Side-chain edits in a minibinder against a DUF6968 protein

The target was a DUF6968 domain-containing protein from the bacterial family Pseudonocardiaceae, and the sequence used may represent a single domain of it.

Target sequence: MDEHFPTEVVASRKLVGPNGPITVSIGRPRPFDETDPEGDHHCPVRIEGLEEDPVDLSVAGVDSLQALILALGAIGDRVGSARQDLSFLGRPELGLLASQRVSPESTVLSVRMSTA

The starting design was a helical minibinder of 87 residues: MSKEKKEKAKKTLYEAVEEVAKKKGMKPDDVVDVIMSQIPKDPDNLEELIKRVFKEKKEYIEKFGRSGAQVANLVAQFVNQLWLEEQ

Computed backbone of the complex, before any changes:
Amino acid sequence: MDEHFPTEVVASRKLVGPNGPITVSIGRPRPFDETDPEGDHHCPVRIEGLEEDPVDLSVAGVDSLQALILALGAIGDRVGSARQDLSFLGRPELGLLASQRVSPESTVLSVRMSTA
Amino acid sequence: MSKEKKEKAKKTLYEAVEEVAKKKGMKPDDVVDVIMSQIPKDPDNLEELIKRVFKEKKEYIEKFGRSGAQVANLVAQFVNQLWLEEQ
Repeated sequence: MDEHFPTEVVASRKLVGPNGPITVSIGRPRPFDETDPEGDHHCPVRIEGLEEDPVDLSVAGVDSLQALILALGAIGDRVGSARQDLSFLGRPELGLLASQRVSPESTVLSVRMSTA
Repeated sequence: MSKEKKEKAKKTLYEAVEEVAKKKGMKPDDVVDVIMSQIPKDPDNLEELIKRVFKEKKEYIEKFGRSGAQVANLVAQFVNQLWLEEQ
């Protein structure tokens, strides 16, 4: 049984795949230790419709901003690794981040997107 | 990967990260959960890969994992890197 996504959704995107709609949801980053709001954070992600079971990711960061940014990268990596013919608003450009590790401790994140 | 192999890999991972996670102020279970969520294929040799990461990269992880979050990210990266190299 898939666990209900328990956190506040702060952003989402709907994609269309060969097996139907795909929903990507990113939740509010939260500290691992709620008594230490300045500590490390995790950012939950759920991707429904991409794989047979919902994908649940937990992406860590040293603060809420890093957890959020790295979660966006993880979304793009997971969606891209499925190698499906996906579309967003009828176009193949999904507007998701691509990540490229430049060292074990450093990653470049990039996106090409329409701003019009 | 079987449920039994996944549970054994999680236990092995817990034991490997327990000391460093506590030093960095994180619960070892939280570190394990992050790492396991980022290993998308659940390889059948996951326990072996975890052991190799800590054999080969423990000092690097402790030195450059400035927080528990960084430790989790490094371990996940190294496990996935070793798995890909074996494909």

The site lay across a target strand running from Leu57 to Gly61, the loop residues Phe32, Asp40 and Val62, and a stretch from Arg101 to Glu105. The binder met it mainly with its second and fourth helices. All structures and changes in binding described here were computed, and none was measured. Each candidate was made by editing the best binder so far, called the parent, and was compared with it.

The first candidate carried Phe64→Val in helix 3, where the phenylalanine only grazed the target's Glu105. Under this edit, interaction with the target was predicted to be favoured. The valine packed against Glu105, suggesting that a compact side chain fitted better beside this loop than a large ring. The edit was kept.

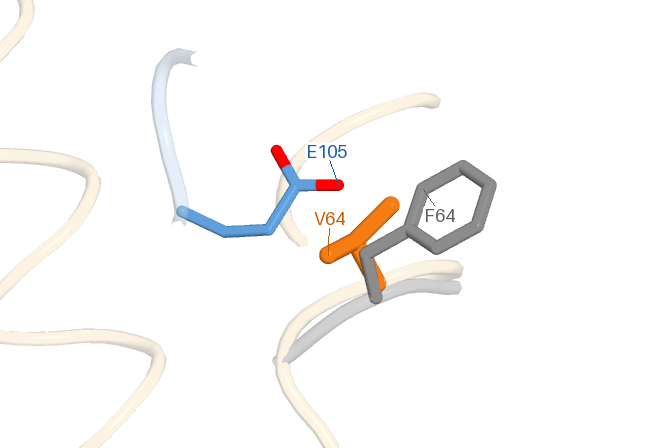
Phe64→Val beside the target's Glu105, with the old side chain in gray, the new one in orange and target residues in blue. Throughout, dashed lines are the polar contacts of just the one model drawn; the text follows the consensus of the predictions, so the two can differ.

The next candidate combined Val20→Ile in helix 1 with Gln77→Tyr in helix 4. Val20 had no lasting target contact, while Gln77 packed against and hydrogen-bonded to the target's Arg101. In the presence of both edits, modelled binding was enhanced. Ile20 also made no lasting contact, and Tyr77 gave up the hydrogen bond but lay against both Arg101 and Pro104 of the target. Aromatic rings often pack well on arginine and proline, although the gain could not be assigned to either edit alone. Both were carried forward.

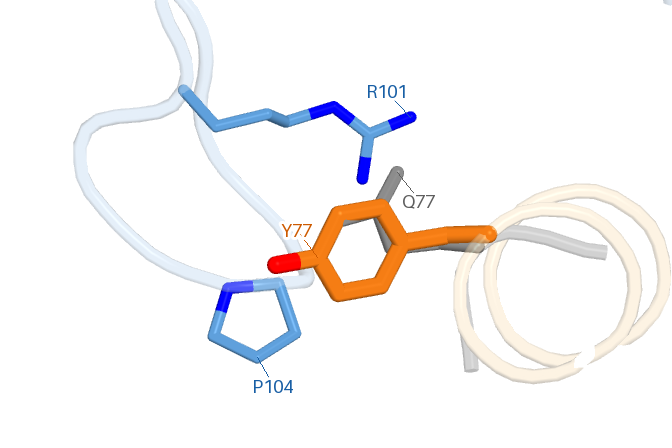
Gln77→Tyr with the target's Arg101 and Pro104.

Tyr60→Arg was then paired with Ser67→Pro. Tyr60, in helix 3, packed on the target's Pro104 and hydrogen-bonded to its Glu105, while Ser67, in the loop before helix 4, brushed the target's Asp40 and Val62. Against the parent, this candidate lost heavily on predicted affinity. No reliable bound arrangement emerged, so the cause could have been the missing ring, a stiffened loop or both.

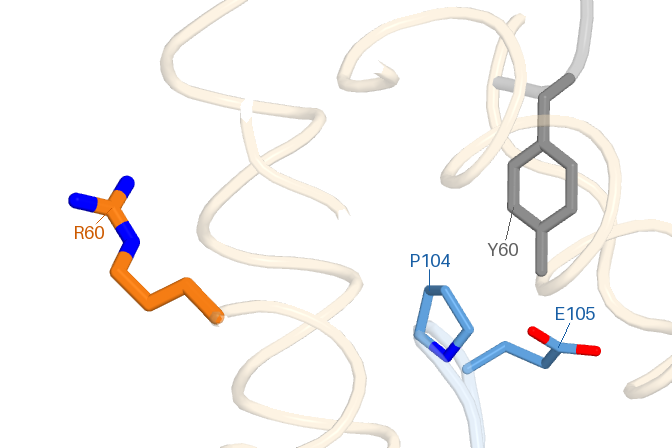
Tyr60→Arg, with the candidate laid onto the parent's pose, beside the target's Pro104 and Glu105.

Another pair was Ser37→Leu and Gly68→Pro. Ser37, in helix 2, packed on the target's Leu57 and hydrogen-bonded to the backbone of its Ser58. Gly68, at the start of helix 4, made a backbone hydrogen bond to the target's Asp40. Together the edits made predicted binding weaker. Leu37 packed on Leu57 and Ser58, with a backbone-to-backbone bond to the latter, and Pro68 packed on the target's Phe32 and Asp40. Proline has no amide hydrogen to donate, however, and the bond to Asp40 disappeared. That loss was a plausible cause, though neither edit was isolated and neighbouring contacts also rearranged.

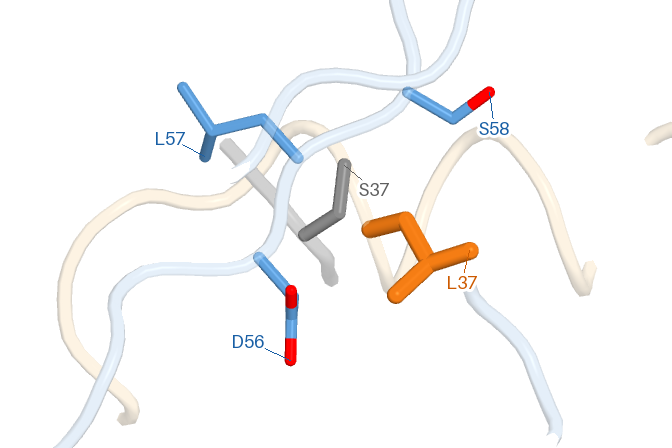
Ser37→Leu beside the target's Asp56, Leu57 and Ser58.

Asp30→Ala shortened a helix 2 side chain that rested on the target's Phe32. Under this edit, the modelled interaction was disfavoured. Alanine still touched Phe32, so the contacts offered no clear explanation. Aspartate may have covered more of the ring or helped stabilize the beginning of its own helix.

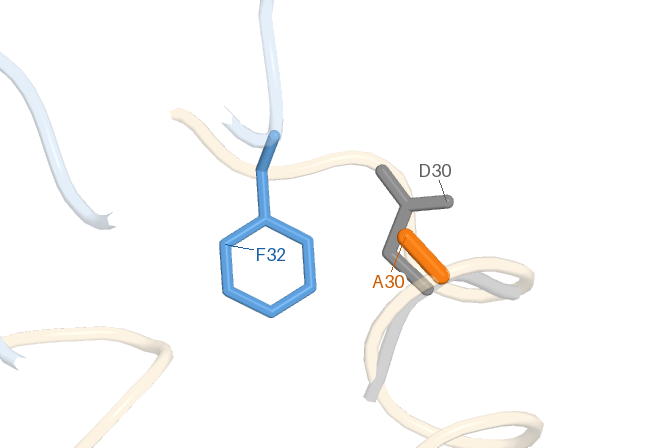
Asp30→Ala against the target's Phe32.

One turn along the helix, Val34→Ala trimmed a residue that packed on the target's Phe32 and Ala60. In its presence, predicted binding was greatly enhanced. The alanine itself only skimmed the target's Ser58 and Ala60, but the binder's Pro40 now packed on the target's Asp77 and made a backbone hydrogen bond to its Ser81. The smaller side chain probably let the binder settle against this target helix. The gain came even though the binder's Gln38 lost its bond to the Ser58 backbone, its Leu74 lost contact with Glu105, and its Lys6 approached the target's similarly charged Arg78. This candidate became the parent.

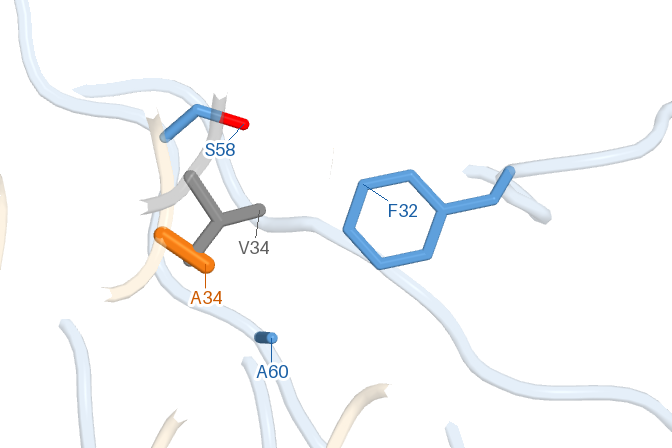
Val34→Ala with the target's Phe32, Ser58 and Ala60.

Ala34→Leu placed a larger side chain where alanine had lightly touched the target's Ser58 and Ala60. Against the parent, it lost by a wide margin on computed affinity. Leucine packed on the target's Phe32 and Ala60, much as valine had, while the binder's Ser37 lost both its packing on Leu57 and its bond to Ser58. The three residues tried here suggested that bulk at position 34 acted as a wedge, making local contacts at the expense of the wider fit.

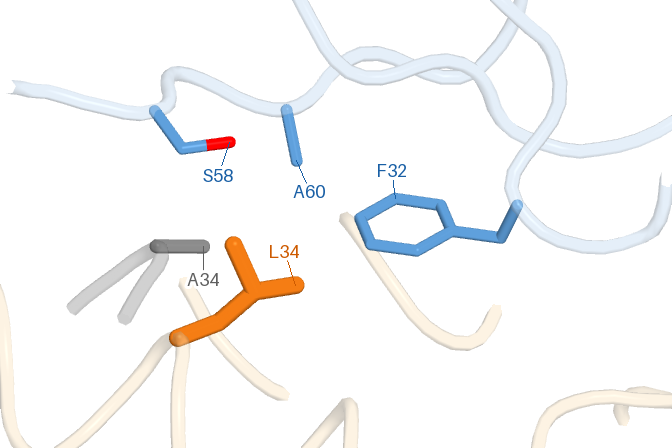
Ala34→Leu with the target's Phe32, Ser58 and Ala60.

Tyr77→Leu replaced the ring that lay across the target's Arg101, Ser103 and Pro104. The edit made predicted binding much weaker. Leucine retained contact with Arg101 and Pro104 but not Ser103. So small a change in contacts did not account for the loss, and the branched shape of leucine may have been awkward here.

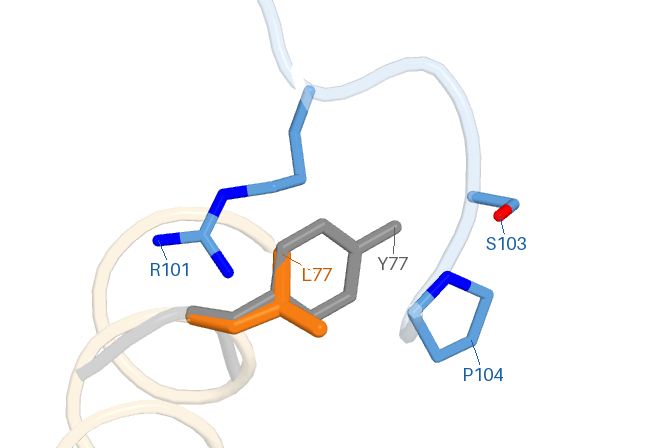
Tyr77→Leu with the target's Arg101, Ser103 and Pro104.

Pro40→Asp and Asn73→Asp were introduced together. The binder's Pro40, in the loop after helix 2, packed on the target's Asp77 and Arg78 and bonded through its backbone to Ser81. Asn73, in helix 4, hydrogen-bonded to the backbone of the target's Ala60, and its own backbone bonded to Arg101. Under these edits, interaction was predicted to be strongly disfavoured, and the binder could not be placed with confidence. Either edit could have been responsible, since one put an acid near the target's Asp77 and the other removed a side-chain hydrogen-bond donor.

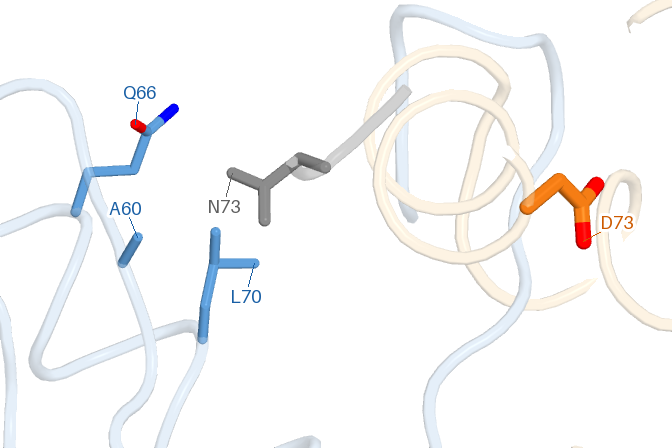
Asn73→Asp, with the candidate laid onto the parent's pose, near the target's Ala60, Gln66 and Leu70.

Tyr77→Ala cut back the side chain covering the target's Arg101, Ser103 and Pro104 to a methyl group. In its presence, computed binding appeared essentially unaffected, and the parent was retained. Alanine still touched Arg101 and Pro104. Elsewhere the binder's Lys41 gained packing on the target's Ser81 and its Leu74 on Glu105, while its Tyr60 left Pro104. The ring was therefore dispensable, perhaps because a small residue allowed a compensating adjustment that leucine did not.

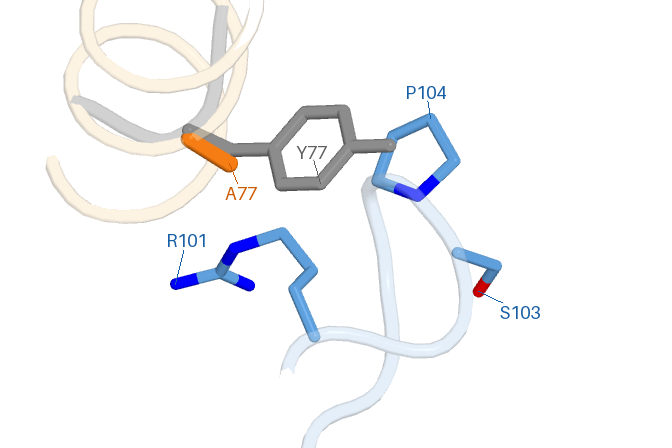
Tyr77→Ala with the target's Arg101, Ser103 and Pro104.

The following candidate carried Gln38→Lys and Ala69→Val. Gln38, in helix 2, made glancing contacts with the target's Val59, Leu70 and Ala74. Ala69, in helix 4, sat against the target's Asp40, Ala60 and Gly61, with a backbone hydrogen bond to Asp40. Against the parent, the pair lost badly on predicted affinity and gave no dependable model of the complex. Valine may have crowded the close approach to the target strand, but the new lysine could also have been responsible.

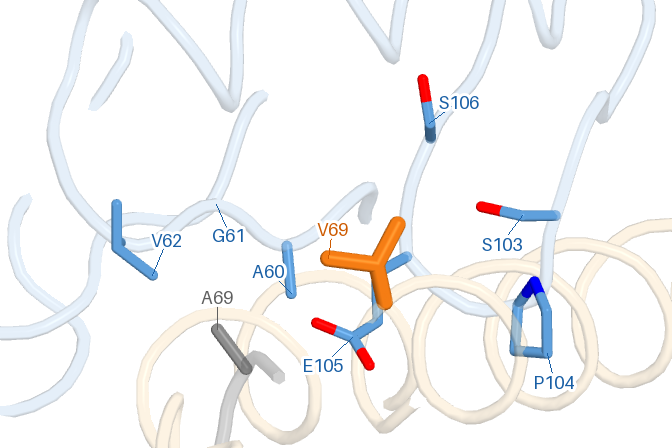
Ala69→Val, with the candidate laid onto the parent's pose, near the target's Ala60 to Val62 and Ser103 to Ser106.

Tyr60→Trp enlarged the ring that packed on the target's Pro104 and bonded to its Glu105. It made modelled binding much weaker. The binder shifted on the target, leaving tryptophan without a persistent contact. Aromatic character alone was evidently insufficient, and the size of tyrosine and the placement of its hydroxyl probably both mattered.

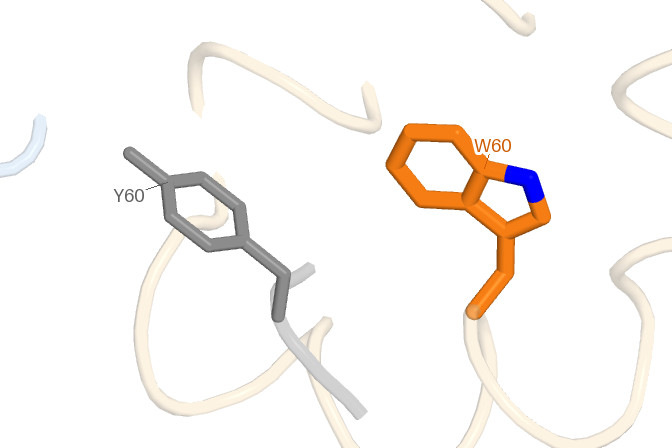
Tyr60→Trp, with the parent laid onto the candidate's pose and no target residue close enough to be drawn.

Pro40→Glu changed the loop residue that met the target's Asp77, Arg78 and Ser81. Under this edit, the computed interaction was strongly disfavoured. Glutamate still packed on Asp77, bringing two negative charges together, and it lacked proline's contacts with Arg78 and Ser81. Repulsion and a more flexible loop were likely causes, consistent with the earlier candidate that had aspartate here.

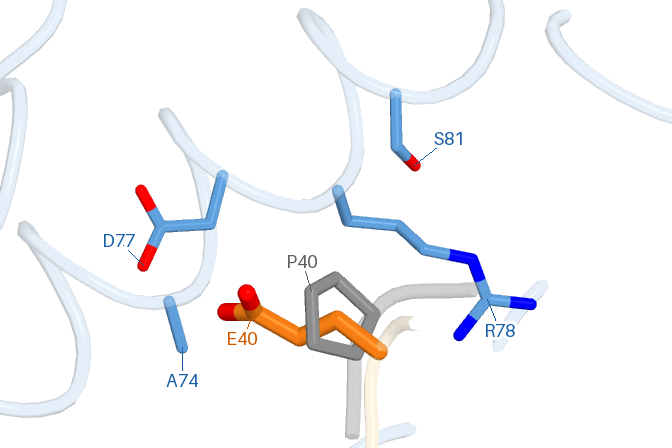
Pro40→Glu beside the target's Ala74, Asp77, Arg78 and Ser81.

Gln70→Val and Leu74→Glu altered successive turns of helix 4, where Gln70 packed on the target's Val62 and Leu74 on its Pro104. In their presence, predicted binding was greatly diminished. Val70 hardly reached Val62. Glu74 formed a salt bridge with the target's Arg101, but neither it nor the binder's Phe78 packed on Pro104. The ion pair apparently could not repay the lost packing, although the share of each edit was unknown.

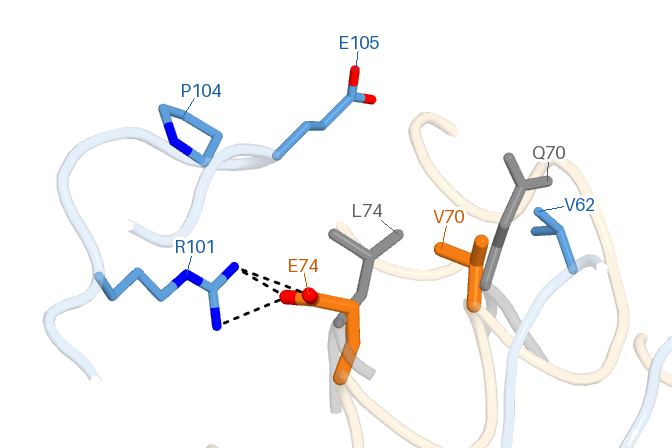
Leu74→Glu and Gln70→Val with the target's Val62, Arg101, Pro104 and Glu105.

Tyr60→Glu put an acid in place of the ring that contacted the target's Pro104 and Glu105. Against the parent, it lost on predicted affinity. Glutamate only brushed Pro104 and made no bond to Glu105, and a new salt bridge between the binder's Asp42 and the target's Arg78 did not compensate. Like the other replacements here, it pointed to a specific fit for tyrosine.

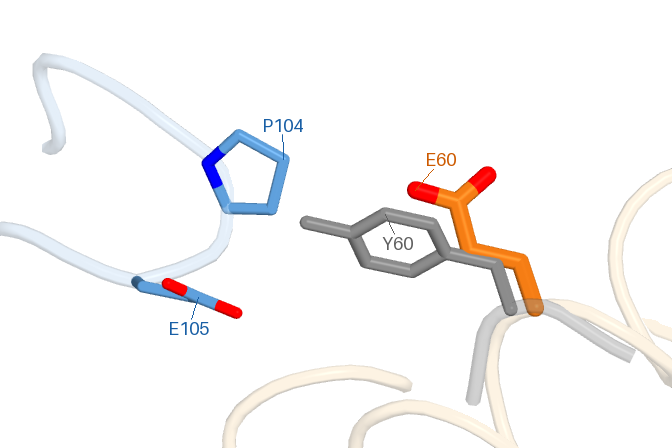
Tyr60→Glu with the target's Pro104 and Glu105.

Leu74→Val shortened a nonpolar side chain resting on the target's Pro104. It made computed binding scarcely different and was not adopted. Valine preserved that packing, while the binder's Gln38 gained hydrogen bonding to the target's Arg101 and its Lys41 touched Ser81. Nonpolar contact seemed to matter more at position 74 than exact length.

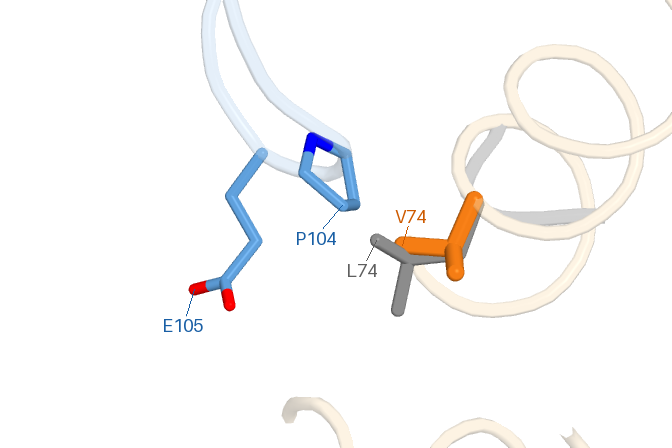
Leu74→Val with the target's Pro104 and Glu105.

Ser67→Lys replaced a loop serine that hydrogen-bonded to the target's Asp40 in this parent. Under this edit, interaction was predicted to be strongly disfavoured, and no trustworthy pose was found. Lysine might have seemed a natural partner for aspartate, but this result and the earlier proline candidate suggested that the entrance to helix 4 needed a short, well-placed polar side chain.

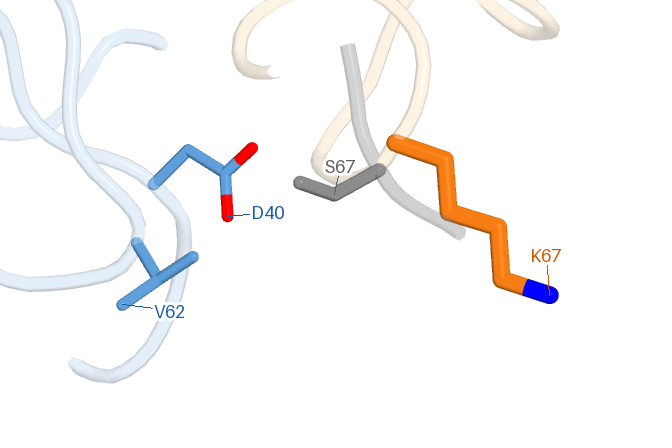
Ser67→Lys near the target's Asp40 and Val62.

Asp33→Val altered a helix 2 residue in marginal contact with the target's Ser58. In its presence, modelled binding appeared about the same, and the parent was kept. Valine touched Ser58 just as lightly, so the position probably contributed little to the interface.

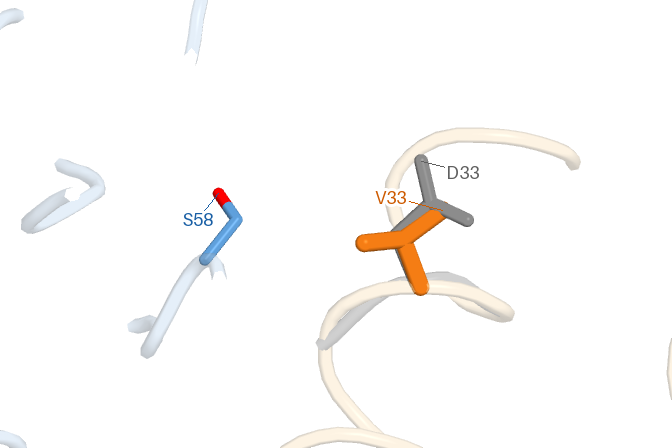
Asp33→Val beside the target's Ser58.

The best design overall carried Val20→Ile, Val34→Ala, Phe64→Val and Gln77→Tyr. Its interface was modelled with confidence, and its predicted binding was far better than that of the starting design.

Final sequence: MSKEKKEKAKKTLYEAVEEIAKKKGMKPDDVVDAIMSQIPKDPDNLEELIKRVFKEKKEYIEKVGRSGAQVANLVAYFVNQLWLEEQ

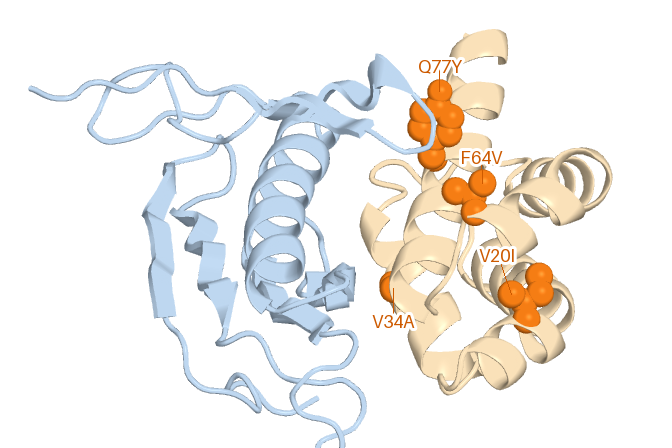
The final complex, with the target in pale blue, the binder in pale orange and the side chains that differ from the start as orange spheres.

For this target, the predictions favoured a close fit over added bulk. Along the target strand, they favoured alanine at binder position 34, with Ser37 bonding to the target's Ser58 backbone and Asp30 resting on its Phe32. The binder's Pro40 suited the target helix bearing Asp77, Arg78 and Ser81. At the start of helix 4, the binder's Ser67, Gly68 and Ala69 offered hydrogen bonds to the target's Asp40, while its Gln70 met Val62 and its Asn73 bonded to the Ala60 backbone. Of the serines and helix 4 residues just named, only Ser67 was tested alone.

Around the target's Pro104 and Glu105, the predictions favoured tyrosine at binder position 60, a compact valine at 64 and a nonpolar leucine or valine at 74, with Phe78 packing alongside. Position 77 accepted tyrosine or alanine but not leucine, and position 33 accepted aspartate or valine. The changes to avoid, on the same computed evidence, were bulk at 34, an acid at 40, lysine at 67, replacement of Tyr60 and, less certainly, trading the packing on Pro104 for a salt bridge.